The target is a thioredoxin-like fold domain-containing protein from Chloroflexota bacterium.

Target sequence: MIQIKILSYKSPQRYAVRRTLTAAQNELQKTCPAMAVEVSEVKQLSEMLTYTPVVILPSLVINEKLVCIGRFPRKDEVITWLQEAMTRQD

Starting minibinder sequence: DNSEIKNPKARRRVIRVLRRLIRVAKKNPKDIKKVKRAASKHLKRLVRKLRKKFPKLAHTLAGMLNTINMFDSVKDIKTLLQGALKAVQ

Here is the predicted structure of the unmutated complex.
């Protein structure tokens, strides 16, 4: 199970990030049907601080790794990060 | 980004601004507009001073200002600033 956490506080930016994640998941699901992903949102600063001492939003955490800092991810980046995460689970 | 903060003058300037903003947040716990104005003033000035020699640090500080502007409580702004200060020290 790949764990994705969106660090966005209460910002509507979290919805745009979710749409990009969904698009990447849908594309990868076609070739990787066993891929299992859980997406959650981190809205409290105290939890964000467990991932990084310097919080810059929006950010993305995949399997405890901060992969995207202070910007929106691109779909192609998410696909790459998910492929890397699946390799480590094998 | 981490290598640029190792420079003693850049690090000292960042610490001074963070401490000042934490003080503003402590003195104005109910006035988020005043805290955000102070953050904008001091962080924009710091970004301009650092941009030529320390462009990655300046980018990080600009991102921090943008994040502060998303927050809806002075408590969260203060907590963010305190975390950044601890990381730099």
């Amino acid at each position: 199970m790949i764990q994705i956490k969106i660090l966005s506080y209460k910002s509507p930016q979290r919805y745009a990030v979710r749409r990009t994640l969904t698009a990447a998941q849908n594309e990868l699901q076609k070739t990787c049907p066993a891929m299992a992903v859980e997406v959650s949102e981190v809205k409290q600063l105290s939890e964000m601080l467990t991932y990084t001492p310097v919080v810059i939003l929006p950010s993305l955490v995949i399997n405890e790794k901060l992969v995207c800092i202070g910007r929106f991810p691109r779909k192609d980046e998410v696909i790459t990060w998910l492929q890397e995460a699946m390799t480590r689970q094998d | 980004d981490n290598s640029e903060i190792k420079n003693p003058k850049a690090r000292r300037r960042v610490i001074r601004v963070l401490r000042r903003l934490i003080r503003v947040a402590k003195k104005n716990p109910k006035d988020i507009k005043k805290v955000k104005r102070a953050a904008s003033k001091h962080l924009k000035r710091l970004v301009r001073k650092l941009r030529k020699k320390f462009p990655k640090l300046a980018h990080t500080l600009a991102g921090m200002l943008n994040t502060i502007n998303m927050f809806d409580s002075v408590k969260d702004i203060k907590t963010l600033l305190q975390g950044a200060l601890k990381a730099v020290q």

All structures and binding changes here are computed predictions, not experimental observations.

## Trial 1: R11K, M70D, F71M, T79I

The binder with swaps R11K, M70D, F71M and T79I is predicted to bind the target worse than the starting design. In helix 3, M70 lies against target Q13 and L57, whereas D70 meets target Y9 and K10. In the following loop, M71 keeps the phenylalanine's contact with target Y9 but loses target L45. I79 touches target L45 as the threonine does, and position 11 has no lasting contact either way.

Binder T67 also loses its packing on target I56, and binder D72 lets go of target Y9. Thinner hydrophobic packing may explain the decline, though no single swap can be blamed. The starting design remains the current lead.

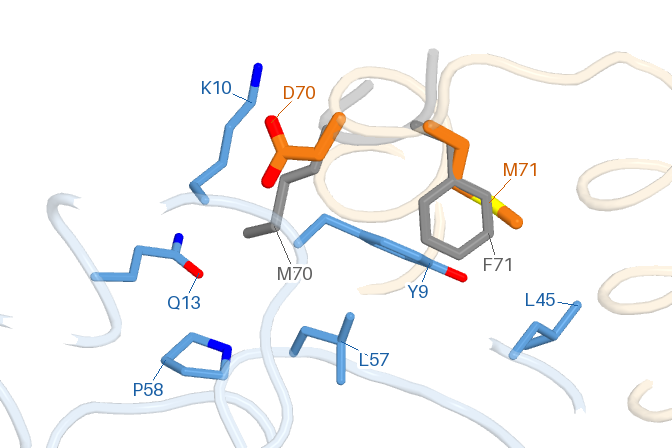
M70D and F71M near target Y9, K10, Q13, L45 and L57, with old side chains in gray, new ones in orange and target residues in blue. Only one of the repeated predictions is pictured each time, with dashes for its possible hydrogen bonds; the text follows the consensus of the predictions, so the two can differ.

## Trial 2: T67F, D72I

With T67F and D72I applied, predicted binding is greatly reduced, and the binder has no reliable placement on the target. In the current lead, T67 in helix 3 rests on target I56 and L57 and hydrogen bonds to the L57 backbone. Loop residue D72 hydrogen bonds to target Y9 and forms a salt bridge with target K10. Neither new side chain can make those polar interactions, a plausible reason for the loss. Both swaps are dropped.

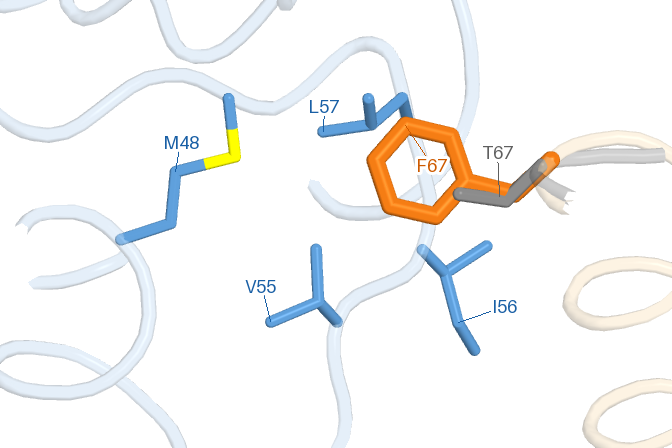
T67F beside target V55, I56 and L57, with the variant laid onto the earlier design's pose.

## Trial 3: F71V, A87L

Next to the current lead, the F71V and A87L variant is expected to bind far worse. Binder F71 spans target Y9 and L45, and A87 in helix 4 sits against target P53. Valine has less reach than phenylalanine and leucine needs more room than alanine, but the variant's pose is too uncertain to show whether either matters. Neither is kept.

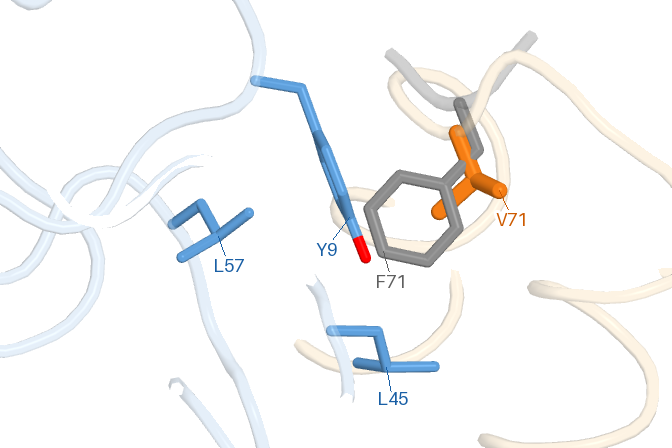
F71V with target Y9, L45 and L57.

## Trial 4: M64F, M70D

Given M64F and M70D, the binder is modelled to bind about as before. In helix 3, M64 only grazes target V54 and I56, while the phenylalanine ring settles onto I56. D70 gives up the methionine's packing on target Q13 and L57 for faint contact with target Y9, K10 and Q13.

Elsewhere, binder F71 gains target L57 and binder L80 gains target L45 and V55, while binder T60 loses target I56. Gains and losses may cancel, and the current lead stands.

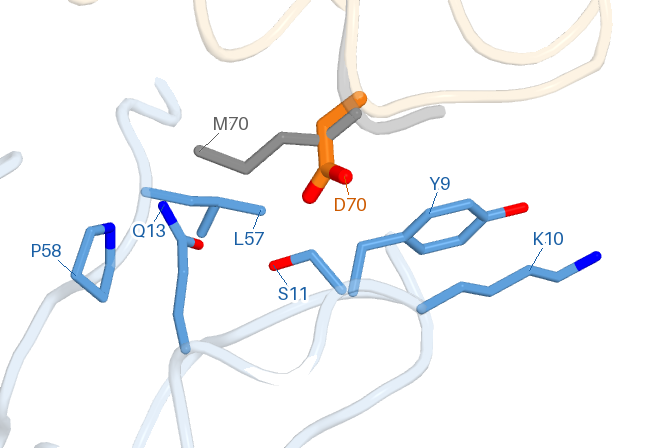
M70D among target Y9, K10, Q13 and L57.

## Trial 5: K6E, G63V, M64A, T67Q

In the prediction, K6E, G63V, M64A and T67Q together appear to compromise binding severely, leaving no trustworthy pose. Binder K6 is away from the interface, and G63 and M64 only brush target I56, so T67 has the most to lose. Glutamine can hydrogen bond, but its longer side chain may not suit the threonine's place against the target L57 backbone. The set is discarded.

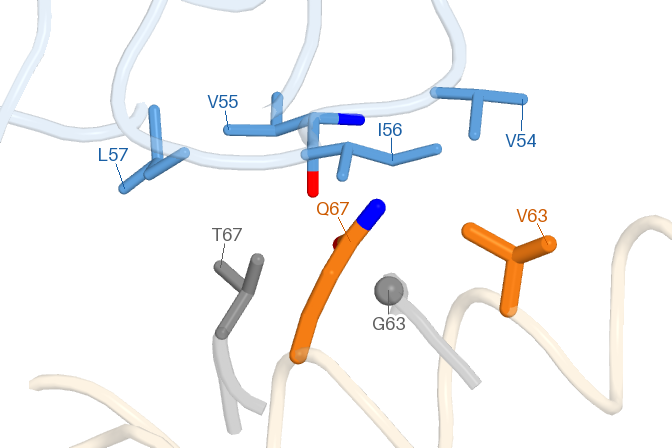
T67Q and G63V alongside target V54, V55, I56 and L57.

## Trial 6: T60I, G63I

For the binder carrying T60I and G63I, predicted association is disfavored relative to the current lead. Both positions are in helix 3. T60 rests on target I56, but I60 has no stable contact. I63 reaches target I56 and G70, which the glycine hardly does, and binder M70 picks up target S11.

The contacts do not clearly explain the decline, although isoleucine's branching close to the backbone could be awkward at either site. Neither swap goes forward.

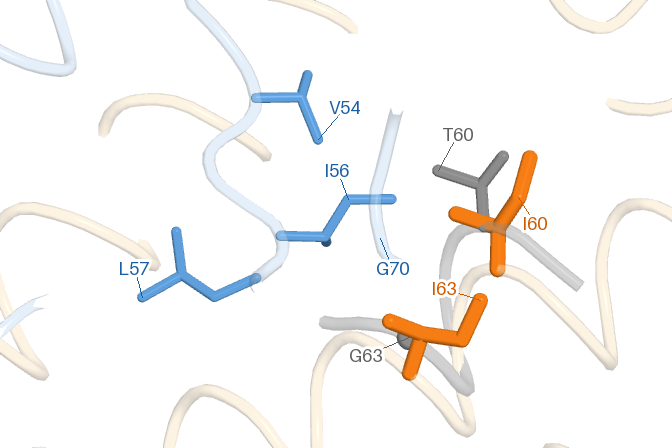
G63I and T60I near target V54, I56, L57 and G70.

## Trial 7: I15R, M64F, I68V, G83S

The I15R, M64F, I68V and G83S variant is predicted to bind the target better. F64 turns the methionine's glancing contact into packing on target V54 and I56, a hydrophobic stretch well suited to an aromatic ring. In helix 4, G83 scarcely meets target P53, whereas S83 hydrogen bonds to its backbone. Positions 15 and 68 stay off the interface.

Binder T67 adds target V55 and binder F71 adds target L57, though binder D76 loses its hydrogen bond to target Y9. A closer fit along target P53 to L57 is the likely benefit, but no swap is isolated. All four enter the new current lead.

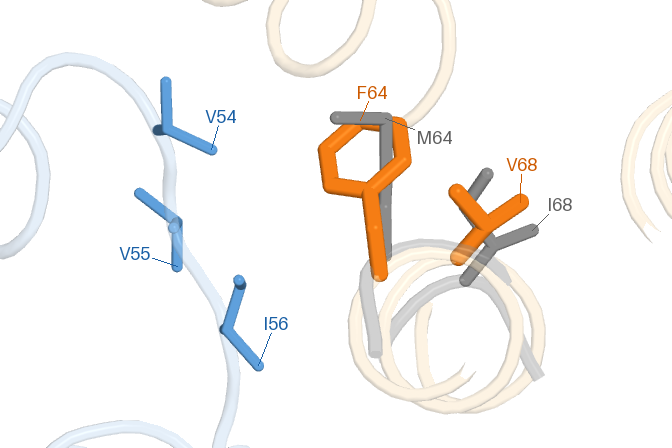
M64F and I68V with target V54, V55 and I56.

## Trial 8: D72L, A84S

With D72L and A84S applied, predicted binding is reduced. Leucine still touches target Y9, but it loses the aspartate's hydrogen bond to that residue and its salt bridge with target K10. In helix 4, S84 skims target P53 and V54 just as the alanine does. Binder M70 gains target K10, and binder F71 loses target L57. The uncompensated loss of polar contacts is a reasonable suspect, and the current lead is unchanged.

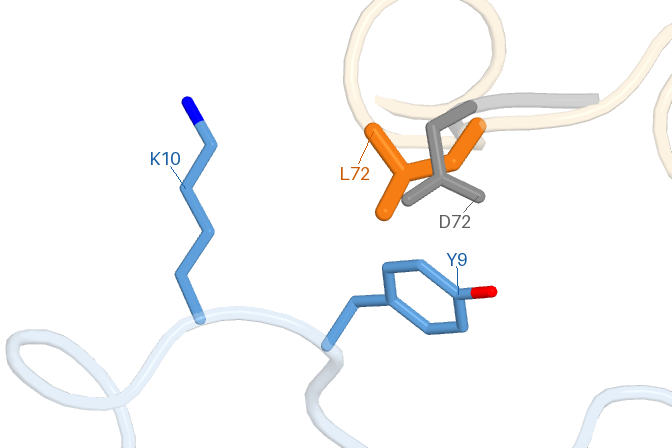
D72L next to target Y9 and K10.

## Trial 9: G63I, T67I, M70K, S83I

Next to the current lead, the G63I, T67I, M70K and S83I variant is expected to bind far worse, with no dependable pose. The isoleucines at 67 and 83 remove the hydroxyls suited to bonding with the backbone of target L57 and P53. A third adds bulk beside target I56, and K70 replaces a contact on target L57 with a positive charge near target K10. Any of these could contribute, and none is kept.

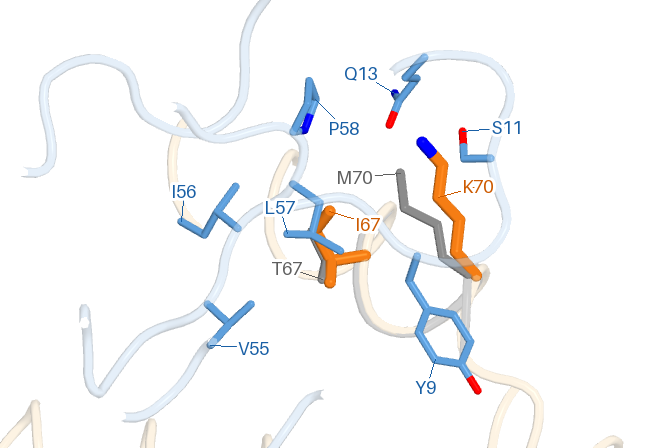
T67I and M70K near target Y9, Q13, V55, I56 and L57, with the variant laid onto the earlier design's pose.

## Trial 10: T79F, A87H

Given T79F and A87H, the binder is modelled to bind less readily. T79 sits against target L45, while the larger phenylalanine makes only marginal contact. H87 keeps the alanine's contact with target P53 and adds V54. Larger side chains on this face of helix 4 may hinder a close fit, even where they reach more residues. The current lead stays.

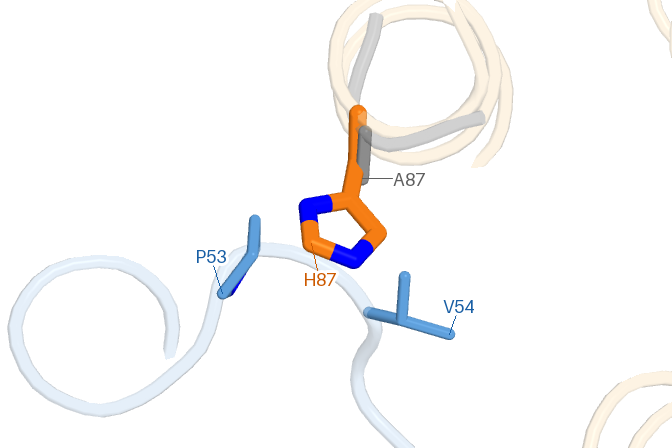
A87H beside target P53 and V54.

## Trial 11: T67E, A84Q

In the prediction, T67E and A84Q appear to weaken binding sharply, and no clear pose emerges. Glutamate would put a negative charge where T67 nestles against target V55, I56 and L57, and it cannot normally donate a hydrogen bond. Glutamine adds length where A84 just skims target P53 and V54. Position 67 seems the likelier cause, though the pair is not separated. Both are dropped.

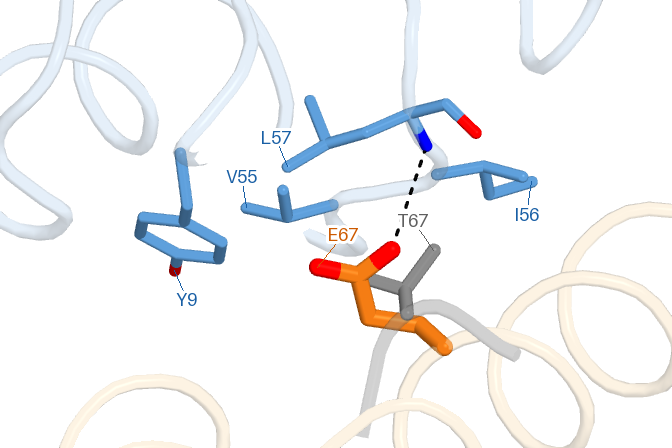
T67E with target V55, I56 and L57.

## Trial 12: M70A, F71L, A84G, A87R

For the binder carrying M70A, F71L, A84G and A87R, predicted association is strongly disfavored, and its position on the target is uncertain. The first two swaps shrink residues that together cover target Y9, L45 and L57. Glycine may loosen helix 4, and arginine puts a long, charged side chain where A87 meets target P53. As in trial 3, positions 71 and 87 change together, so their effects are entangled. The current lead stands.

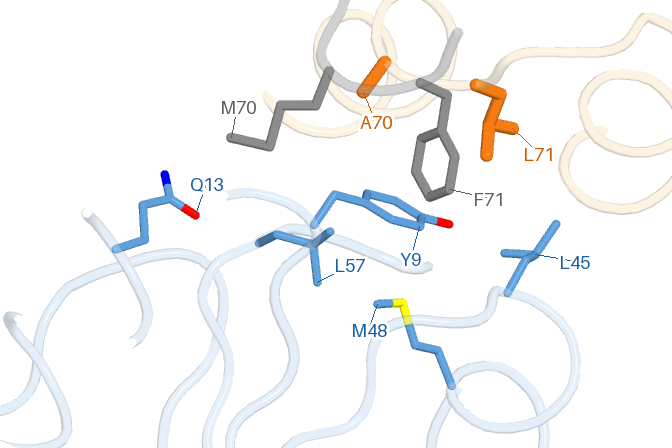
F71L and M70A near target Y9, Q13, L45 and L57.

## Trial 13: R15I, M70D

The R15I and M70D variant is predicted to bind about as well as the current lead. R15I restores the starting residue in helix 1, away from the target. Position 70 trades methionine's contact with target L57 for aspartate's with target K10. An acid suits a lysine neighbor, which may offset the lost hydrophobic contact. Neither swap is adopted.

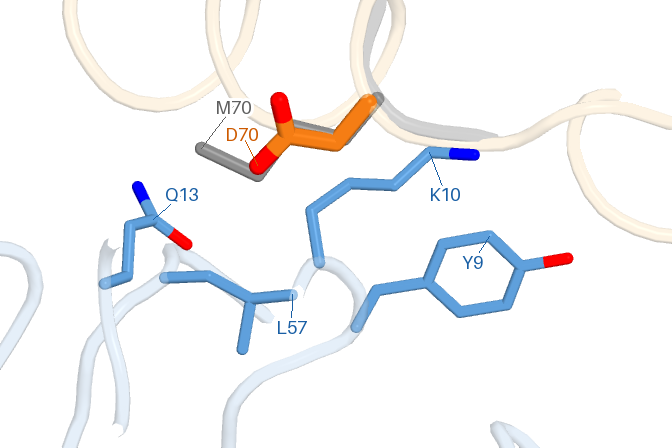
M70D with target Y9, K10, Q13 and L57.

## Trial 14: G63L, F71A

With G63L and F71A applied, predicted binding is enhanced. L63 lies against target I56, which the glycine hardly touches. A71 keeps target Y9 but gives up L45 and L57. Binder D76 regains its hydrogen bond to target Y9 as binder D72 loses hold of that residue, and binder M70 gains target K10.

Leucine favors a helix more than glycine or the isoleucine of trial 6, and may fit target I56 better. Whether A71 helps or is merely tolerated is unresolved, but the ring at 71 is evidently dispensable here. Both swaps join the current lead.

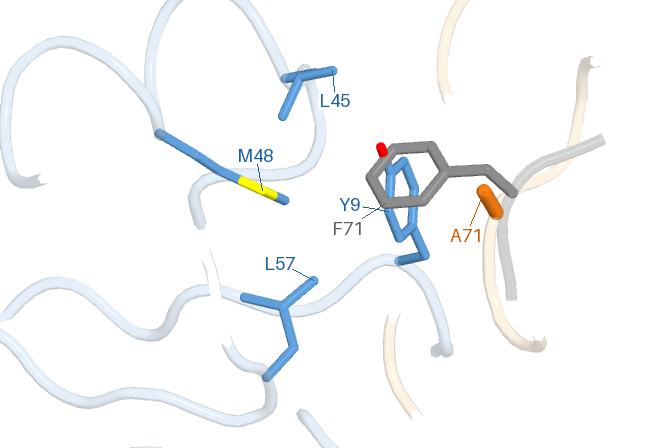
F71A near target Y9, L45 and L57.

## Trial 15: T67V, D72S, S83P, A87Q

Next to the current lead, the T67V, D72S, S83P and A87Q variant is expected to bind far worse and has no credible pose. Valine matches threonine's shape but lacks the hydroxyl for bonding to the target L57 backbone. Proline removes the serine that bonds to target P53 and probably distorts helix 4, while Q87 adds bulk beside that same target residue. Binder D72 by now only brushes target K10, so it has less to lose. All four are discarded.

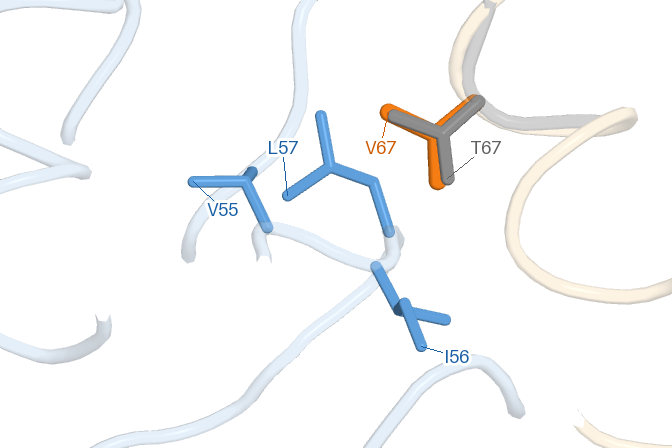
T67V beside target V55, I56 and L57, with the variant laid onto the earlier design's pose.

## Trial 16: I32V, K75Q

Given I32V and K75Q, the binder is modelled to bind much as before. Neither position 32 in helix 2 nor position 75 in helix 4 holds a contact with the target, before or after, which fits the neutral result. The current lead is retained.

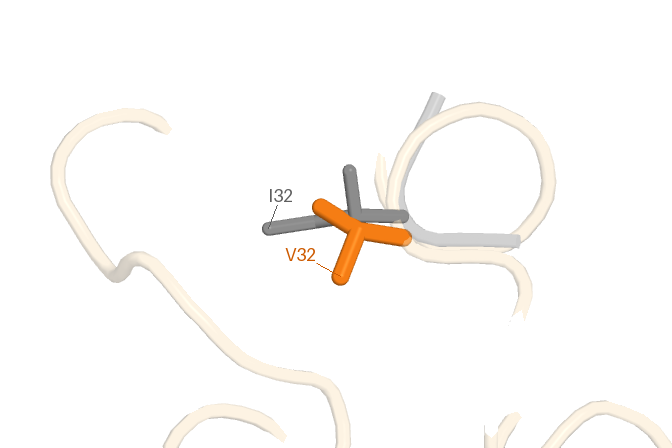
I32V, with no target residue close enough to be drawn.

## Trial 17: A71G, L80V

In the prediction, A71G and L80V appear to compromise binding severely. Without the alanine's methyl group, position 71 only grazes target Y9. In helix 4, L80 spans target L45 and V55, but the shorter valine reaches only L45. Binder D76 also loses its hydrogen bond to target Y9. Trimming both side chains probably leaves gaps in the packing, and neither swap is kept.

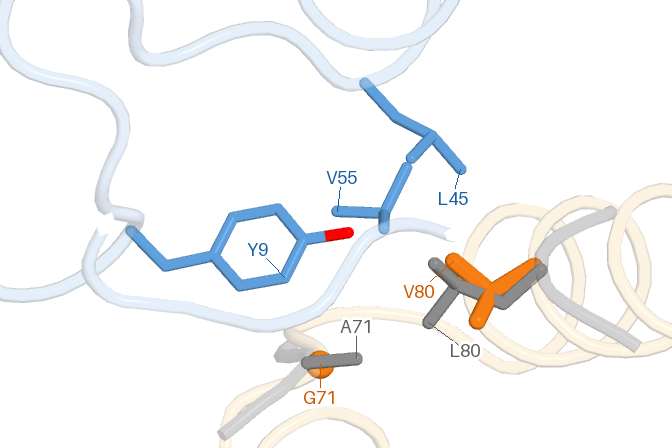
L80V and A71G with target Y9, L45 and V55.

## Trial 18: D1S, M70D

For the binder carrying D1S and M70D, predicted association is favored over the current lead. The binder's first residue stays clear of the target. M70 lies against target K10, Q13 and L57, whereas D70 rests on target Y9 and K10 and hydrogen bonds to Q13.

That bond is absent in trials 1, 4 and 13, where M70D comes with no predicted gain. The surroundings left by G63L and F71A may let the aspartate sit better, although a contribution from D1S cannot be excluded. Both swaps are carried forward.

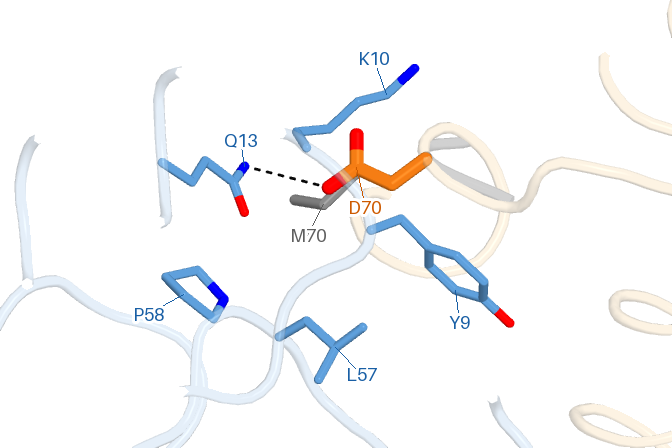
M70D among target Y9, K10, Q13 and L57.

## The final design

The best design is the trial 18 variant, which differs from the start by D1S, I15R, G63L, M64F, I68V, M70D, F71A and G83S. It is predicted to bind far better than the starting design, and its interface is modelled with confidence.

Final sequence: SNSEIKNPKARRRVRRVLRRLIRVAKKNPKDIKKVKRAASKHLKRLVRKLRKKFPKLAHTLALFLNTVNDADSVKDIKTLLQSALKAVQ

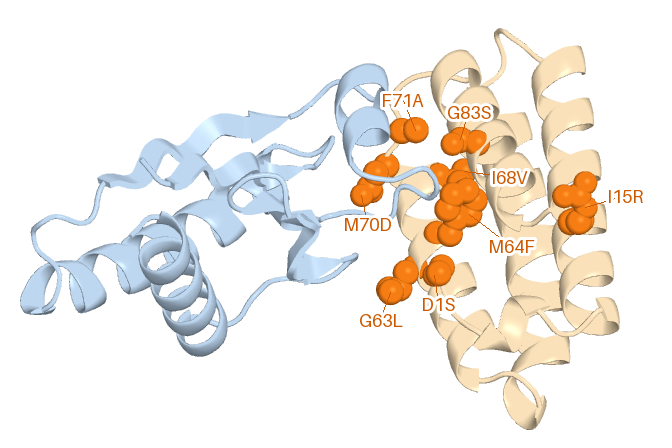
The whole final complex, with the target in pale blue, the binder in pale orange and side chains that differ from the start as orange spheres.

## What this target wants

The predictions favor a binder whose helices 3 and 4 cover the largely hydrophobic loop from target P53 to L57 and hydrogen bond to its backbone. Binder T67 is central, touching target V55, I56 and L57 and bonding to the L57 backbone, while S83 bonds to the backbone of target P53. Large hydrophobic residues at binder 63 and 64, here leucine and phenylalanine, cover target I56. Binder L80 bridges target L45 and V55, with T79 also on L45 and a small A87 against target P53.

Around target Y9, K10 and Q13, the predictions favor polar partners. Binder D76 hydrogen bonds to Y9, and D70 bonds to Q13 while lying against K10, though its value seems to depend on its neighbors. Alanine at binder 71 is enough to touch target Y9 when paired with L63.

Above all, the predictions argue against replacing T67, since every variant that does so loses a reliable pose. They also disfavor larger residues at 87, isoleucine at 63, hydrophobic replacements for D72, and trimming 71 to glycine while shortening L80. Because every trial combines swaps, these preferences are inferences from patterns across variants.